How does a small helical protein grip a surface where greasy and charged groups lie side by side? On 2-oxo-4-hydroxy-4-carboxy-5-ureidoimidazoline decarboxylase from bees (Anthophila), the site mixes a tryptophan and several aliphatic side chains with acidic residues. A binder must cover the former without stranding the latter away from water or a polar partner. Every structure and binding outcome here is a computed prediction, and none has been measured.

Target sequence: MYHTRGSGGILSMPEVNALGDEEFAWLFDNVVEQNPDVAKHVAPKRPFASRRQLKRCFYEYLDNLDVDEKEEVLLNHSDILGQLLDGSLLYDTQYEQENIIFQAMSNEEKELLSTYNESYKEKFGIPFVTSTWENRNRAILTSIQARLQDTRENELQVAFTELKKLCKKRLNHLVWPDVMVSRRT

Starting minibinder, 63 residues: MLEKLKEAFELYLKTGDESPLEKAMSELRKSSGSGSTFSSKEEKKAYEFAKFIIIFLVQRENR

Structure prediction before any mutation:
Amino acid sequence: MYHTRGSGGILSMPEVNALGDEEFAWLFDNVVEQNPDVAKHVAPKRPFASRRQLKRCFYEYLDNLDVDEKEEVLLNHSDILGQLLDGSLLYDTQYEQENIIFQAMSNEEKELLSTYNESYKEKFGIPFVTSTWENRNRAILTSIQARLQDTRENELQVAFTELKKLCKKRLNHLVWPDVMVSRRT
Amino acid sequence: MLEKLKEAFELYLKTGDESPLEKAMSELRKSSGSGSTFSSKEEKKAYEFAKFIIIFLVQRENR
Repeated sequence: MYHTRGSGGILSMPEVNALGDEEFAWLFDNVVEQNPDVAKHVAPKRPFASRRQLKRCFYEYLDNLDVDEKEEVLLNHSDILGQLLDGSLLYDTQYEQENIIFQAMSNEEKELLSTYNESYKEKFGIPFVTSTWENRNRAILTSIQARLQDTRENELQVAFTELKKLCKKRLNHLVWPDVMVSRRT
Repeated sequence: MLEKLKEAFELYLKTGDESPLEKAMSELRKSSGSGSTFSSKEEKKAYEFAKFIIIFLVQRENR
């Protein structure tokens, strides 16, 4: 009986379109991590024809930001690794997978991750942003270590891409996929 | 904050009186400008419960 996939949505597109601007901005406020103004800019574009169009509106807003604005969006992003490492992460439901993977790490791995996270923030001046957490050995460590090797300019582009992927994942979790209806008359 | 919101929602479900709920939601909205930075676990839980309430109401209206 129990087959509820966490991949299903919460709101249908008609329900999204029925929200007022303030309700939309509230519900979608952290779709772009710590950047609630994005949802405020997207809210007036209702009604959306589809979940795909909703996602496109978020992506278009983000892509139209200039370099300095994109950097500020990244700078606002929560330091999830730092908060996991010091035990201060307060919102476990949204970060359930991250917390599970982190708790499975050895103390030695956690110390190495701490060193990499501090080096990353020192080198690039932004929190480490990743859209994917893997339950494999050292995947997160390998990822941050590899990204540490790049230039700041290239890393900002990679980080912003990861932020957009996270935005897409959060929208997919919040909104039901579009319904494909066979039209035969 | 969370307890007030729960009590207001329970009252709404029992009686249809939305005034305490509207007040509690409005106060939470004003205090949570960014909506993702919280000073306590209780504040975070209240904010998430408020999101649930918005979803519940819109789904009830659309059914």

The binder's third helix supplies most of the starting contacts, running from the target's W26, L27 and D29 toward its I10, L11 and E15. The second helix also reaches W26. Mutations always refer to the binder, and each variant is compared with the running best, initially this starting design.

What is the verdict on S36H, I54V and R63Y together: tighter, looser or the same binding? Looser, by prediction. In a binder loop, H36 rests against the target's N30, replacing a backbone hydrogen bond to its Q34. On the third helix, the smaller V54 still meets the target's E23, W26 and L27, while terminal position 63 makes no lasting contact as either residue. The binder's K44 also loses hold of the target's Y91. No single mutation can be blamed, and the starting design stays.

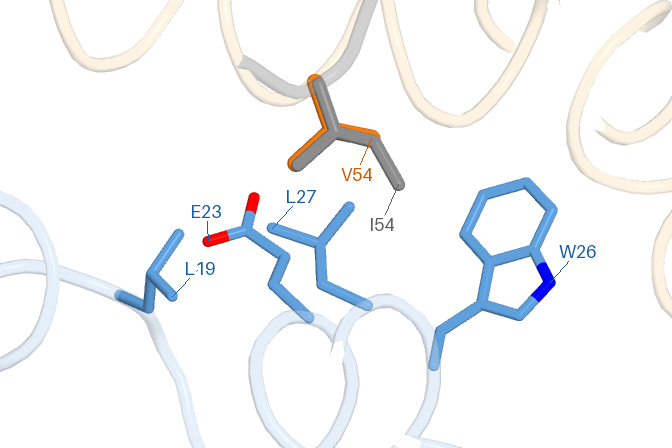
I54V beside the target's L19, E23, W26 and L27, with the old side chain gray, the new one orange and target residues blue. Only one of the repeated predictions is pictured each time, with dashes for its possible hydrogen bonds; the text follows the consensus of the predictions, so the two can differ.

Would you expect K44R and K51H to help this binder engage the target? No, they are predicted to hinder it greatly, and the variant cannot be placed reliably. Both lysines sit on the third helix. K44 touches the target's L90 and Y91, while K51 lies across its W26 and L27 and forms a salt bridge with its D29. Arginine keeps the charge, but histidine is shorter and mostly neutral, making K51H a plausible, unproven culprit.

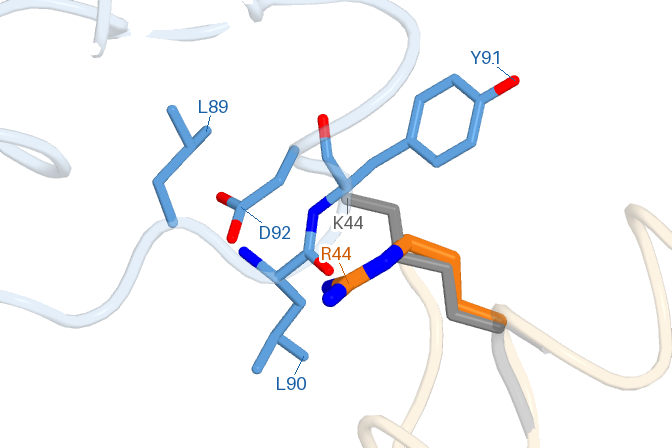
K44R near the target's L89, L90, Y91 and D92, with the variant overlaid on the earlier design's pose.

After N62K, does the binder hold the target more or less avidly? Apparently neither; predicted binding looks unchanged. At the end of the third helix, N62 only grazes the target's E15 and A18, and lysine makes no lasting contact. A nearby acid does not guarantee a salt bridge, and asparagine stays.

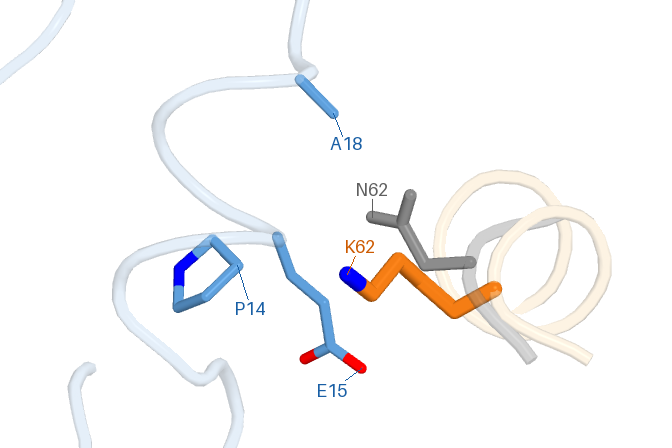
N62K beside the target's P14, E15 and A18.

Should we expect I54W to leave binding intact, or change it? The prediction is a large change for the worse, with no trustworthy pose. The binder's I54 nestles against the target's E23, W26 and L27 in the middle of the interface. Tryptophan is also hydrophobic, but its rigid double ring is probably too bulky for that space.

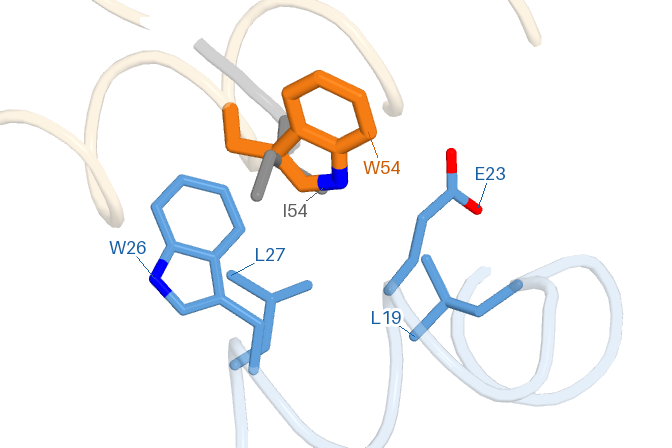
I54W among the target's L19, E23, W26 and L27.

Does E48L strengthen binding? No, modelled binding gets weaker, and the pose becomes uncertain. E48, on the third helix, has no persistent contact with the target, so contacts do not explain the loss. The position may simply suit a polar side chain better than a greasy one.

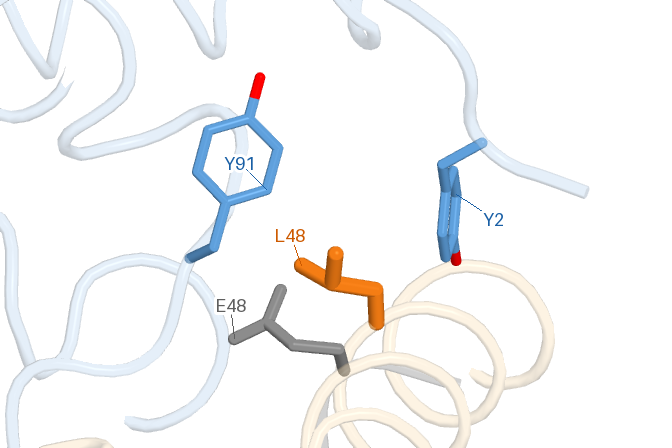
E48L with the target's Y2 and Y91.

How does Y47W rate: helps, hurts or neutral? It helps, according to the prediction. On the third helix, Y47 packs against and hydrogen-bonds to the target's W26 and D29. W47 still lies against W26, has a backbone hydrogen bond with it and keeps a hydrogen bond to D29. The indole's broad face and NH donor plausibly suit this pairing of a ring and an acid. Elsewhere, the binder's S36 gains contact with the target's P36, and its K44 lets go of the target's L90 and Y91. Y47W enters the running best.

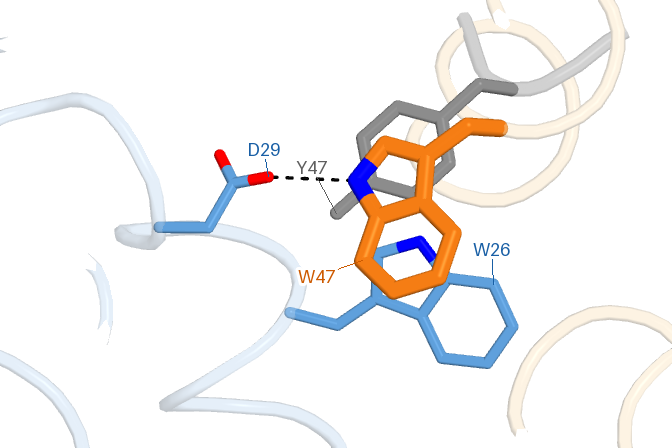
Y47W beside the target's W26 and D29.

With A50G and N62F together, is binding tighter, looser or the same? Much tighter, as computed. Removing the methyl group at position 50, on the third helix, leaves only a glancing contact with the target's W26. Meanwhile, F62 spreads across the target's P14, E15 and A18, where asparagine reaches only E15. Covering that largely nonpolar patch could help, as could making room near W26, but this variant cannot divide the credit. Both mutations carry forward.

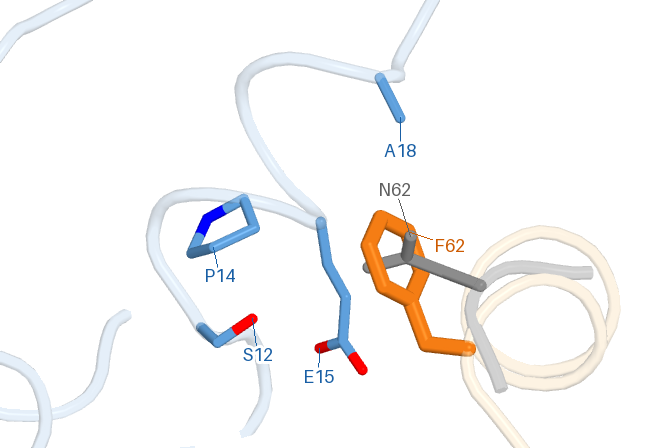
N62F with the target's S12, P14, E15 and A18.

Would you expect Q59H and R63Q to improve engagement? No, predicted engagement seems unaffected. Late in the third helix, H59 preserves glutamine's hydrogen bond to the backbone of the target's I10 but gives up its hydrogen bond and packing with the target's E15. Position 63 remains out of steady contact. Those E15 contacts appear dispensable, and the running best is unchanged.

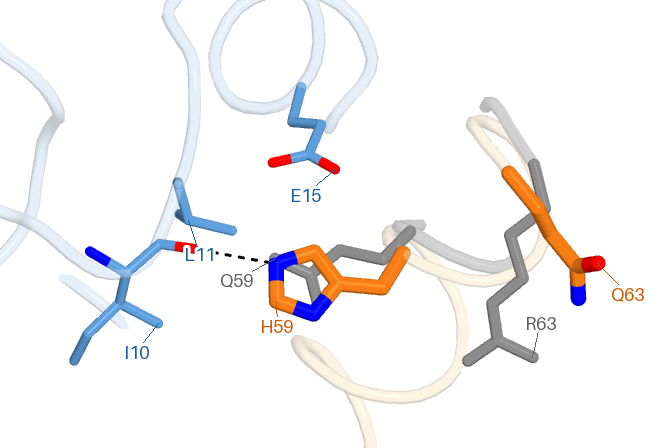
Q59H and R63Q, shown with the target's I10, L11 and E15.

After K51F, is the target bound more or less avidly? Far less avidly, the prediction suggests, and no dependable pose emerges. The binder's lysine does two jobs: its carbon chain covers the target's W26 and L27, and its charged tip pairs with the target's D29. Phenylalanine offers a greasy surface but nothing for the acid, which probably accounts for much of the loss.

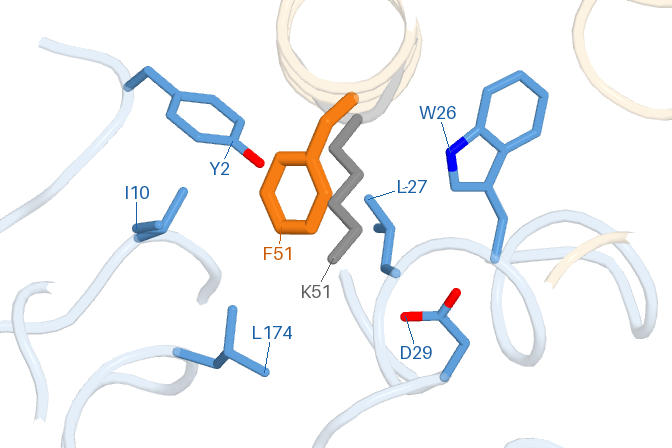
K51F amid the target's Y2, I10, W26, L27, D29 and L174.

Should we expect S32V, Q59H and R63Q together to leave binding intact, or change it? They are predicted to change it for the better. H59 again keeps the bond to the target's I10 backbone while losing E15, and Q63 has no steady partner. Because that pair is neutral on the same running best, S32V appears to make the difference, at least in their company. Yet position 32, on the second helix, has no lasting target contact as serine or valine, so the contacts leave the gain unexplained. All three mutations are kept.

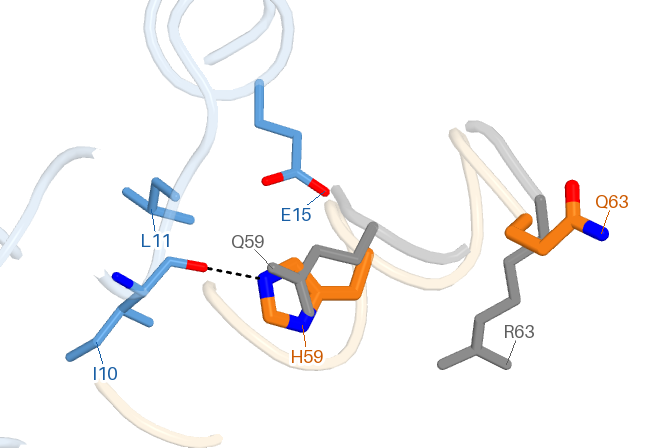
Q59H and R63Q near the target's I10, L11 and E15.

Does L28G make binding stronger? No, it is predicted to weaken. From the second helix, L28 presses against the target's W26, and glycine loses that contact. The binder's W47 gains packing against the target's D29, evidently without making up the difference. The likely costs are a less covered W26 and a more flexible helix, so leucine stays.

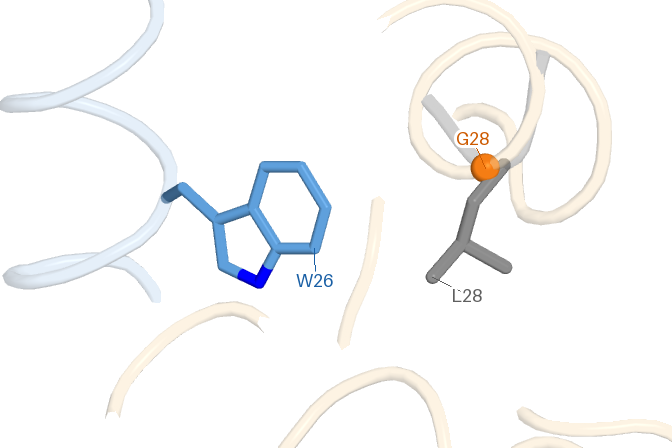
L28G beside the target's W26.

How would you rate E48R: helps, hurts or neutral? Neutral, in the prediction. The binder's E48 now just brushes the target's Y2, whereas arginine forms a salt bridge with the target's D92. At the edge of an interface, such a pair may earn little more than it costs in lost hydration and freedom of movement. The mutation is not adopted.

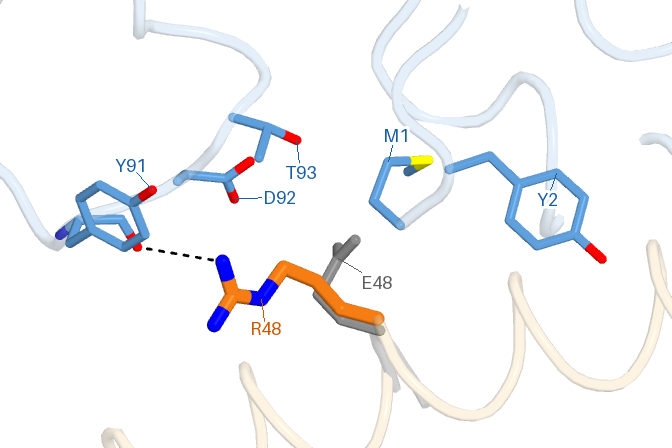
E48R with the target's M1, Y2, Y91, D92 and T93.

What is the verdict on E48D, K51D and F62L: tighter, looser or the same? Far looser, by prediction. D48 gains a backbone hydrogen bond with the target's Y2, and L62 keeps the contacts with its P14, E15 and A18. D51 hydrogen-bonds to the target's W26 and touches its L27, but loses the W26 packing and the salt bridge to its D29. Other contacts shift too: the binder's T37 and K44 pick up the target's Q34 and D92, while its S34, S36 and W47 each lose an interaction. Placing an acid near the target's D29 is the likeliest problem, consistent with K51F, though it is not tested alone.

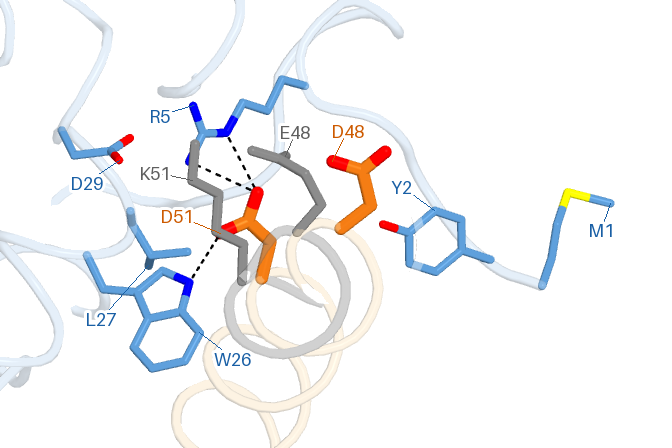
K51D and E48D with the target's M1, Y2, R5, W26, L27 and D29.

Would you expect F62V to help the binder engage? No, computed engagement stays about the same. V62 still touches the target's P14 and E15, though it no longer reaches A18. An aromatic ring therefore seems unnecessary here, and a smaller hydrophobic group may suffice. The running best retains F62.

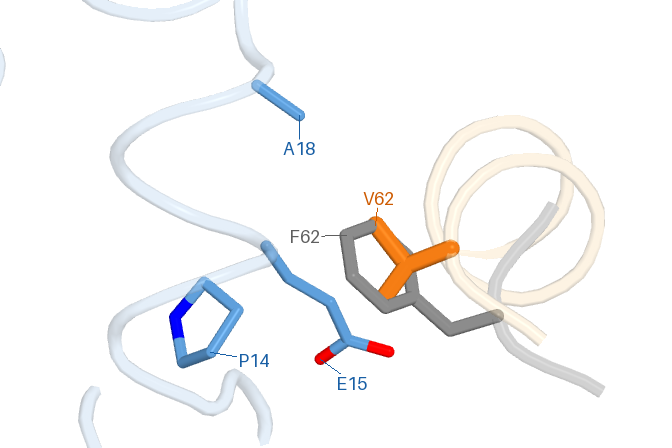
F62V beside the target's P14, E15 and A18.

After R29Q and I54L, does the binder hold on more or less avidly? Less avidly, it seems from the modelling. On the second helix, Q29 keeps arginine's contact with the target's W26 but loses the packing and salt bridge with its E22. L54 meets the same target residues as isoleucine, while the binder's V58 slips off the target's L19. Lost charge, altered shape or both could be responsible, and neither mutation is kept.

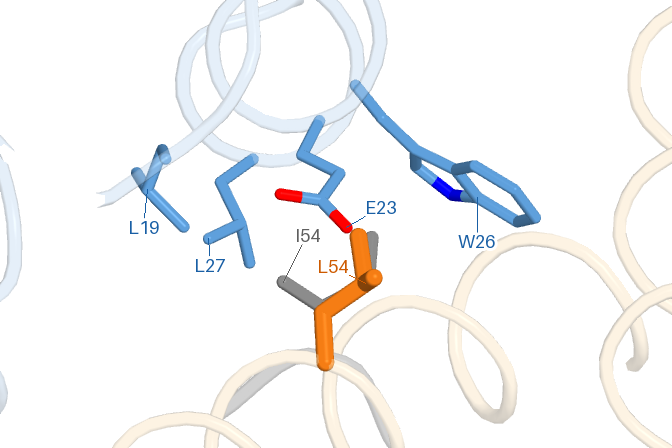
I54L among the target's L19, E23, W26 and L27.

Should we expect M25L, W47E and G50L to leave binding intact, or change it? Predicted binding changes sharply for the worse, with no reliable placement on the target. M25, on the second helix, and W47 both lie against the target's W26, which G50 only skims. Glutamate removes an aromatic face and brings negative charge near the target's D29, while leucine at position 50 may crowd W26. Their separate effects cannot be untangled.

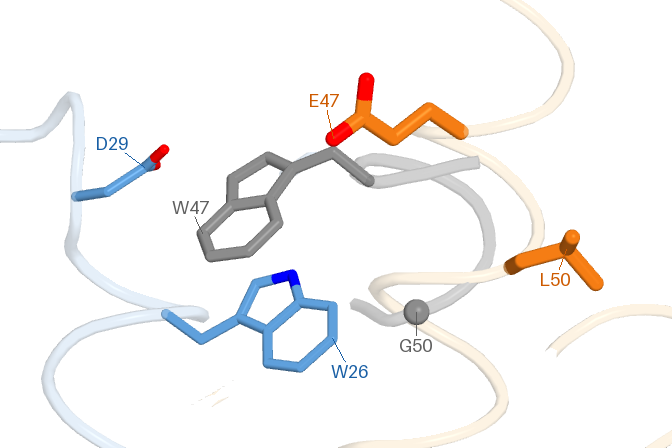
W47E and G50L near the target's W26 and D29, with the variant superimposed on the earlier design's pose.

The best design overall carries S32V, Y47W, A50G, Q59H, N62F and R63Q. It has a confidently modelled interface and is predicted to bind far better than the start.

Final sequence: MLEKLKEAFELYLKTGDESPLEKAMSELRKSVGSGSTFSSKEEKKAWEFGKFIIIFLVHREFQ

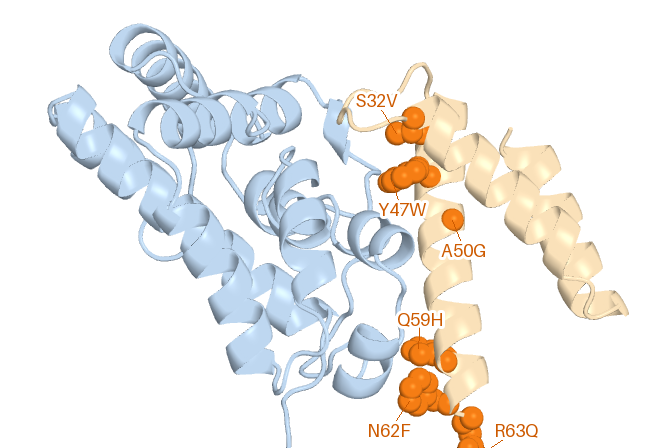
The whole final complex, with the target pale blue, the binder pale orange and side chains that differ from the start as orange spheres.

What does this target want from a binder? The predictions favor surrounding its W26 with the binder's M25, L28, R29, W47, K51 and I54, with a small residue at position 50. Its acids call for polar partners: tryptophan at 47 and lysine at 51 for D29, and probably arginine at 29 for E22. Binder positions 55 and 58, never varied, supply aliphatic packing against the target's I10, L11, L27 and L19. Glutamine or histidine at 59 can bond to the target's I10 backbone, and phenylalanine or valine at 62 can cover its P14. Valine is also favored at binder position 32, for reasons the contacts do not reveal.

The predictions argue against replacing the binder's K51, putting a bulky ring at 54, stripping the side chain from 28 or placing leucine at 48. More tentatively, they discourage acids facing the target's D29. Above all, they favor side chains that cover the surface around the target's W26 while still satisfying the charges beside it.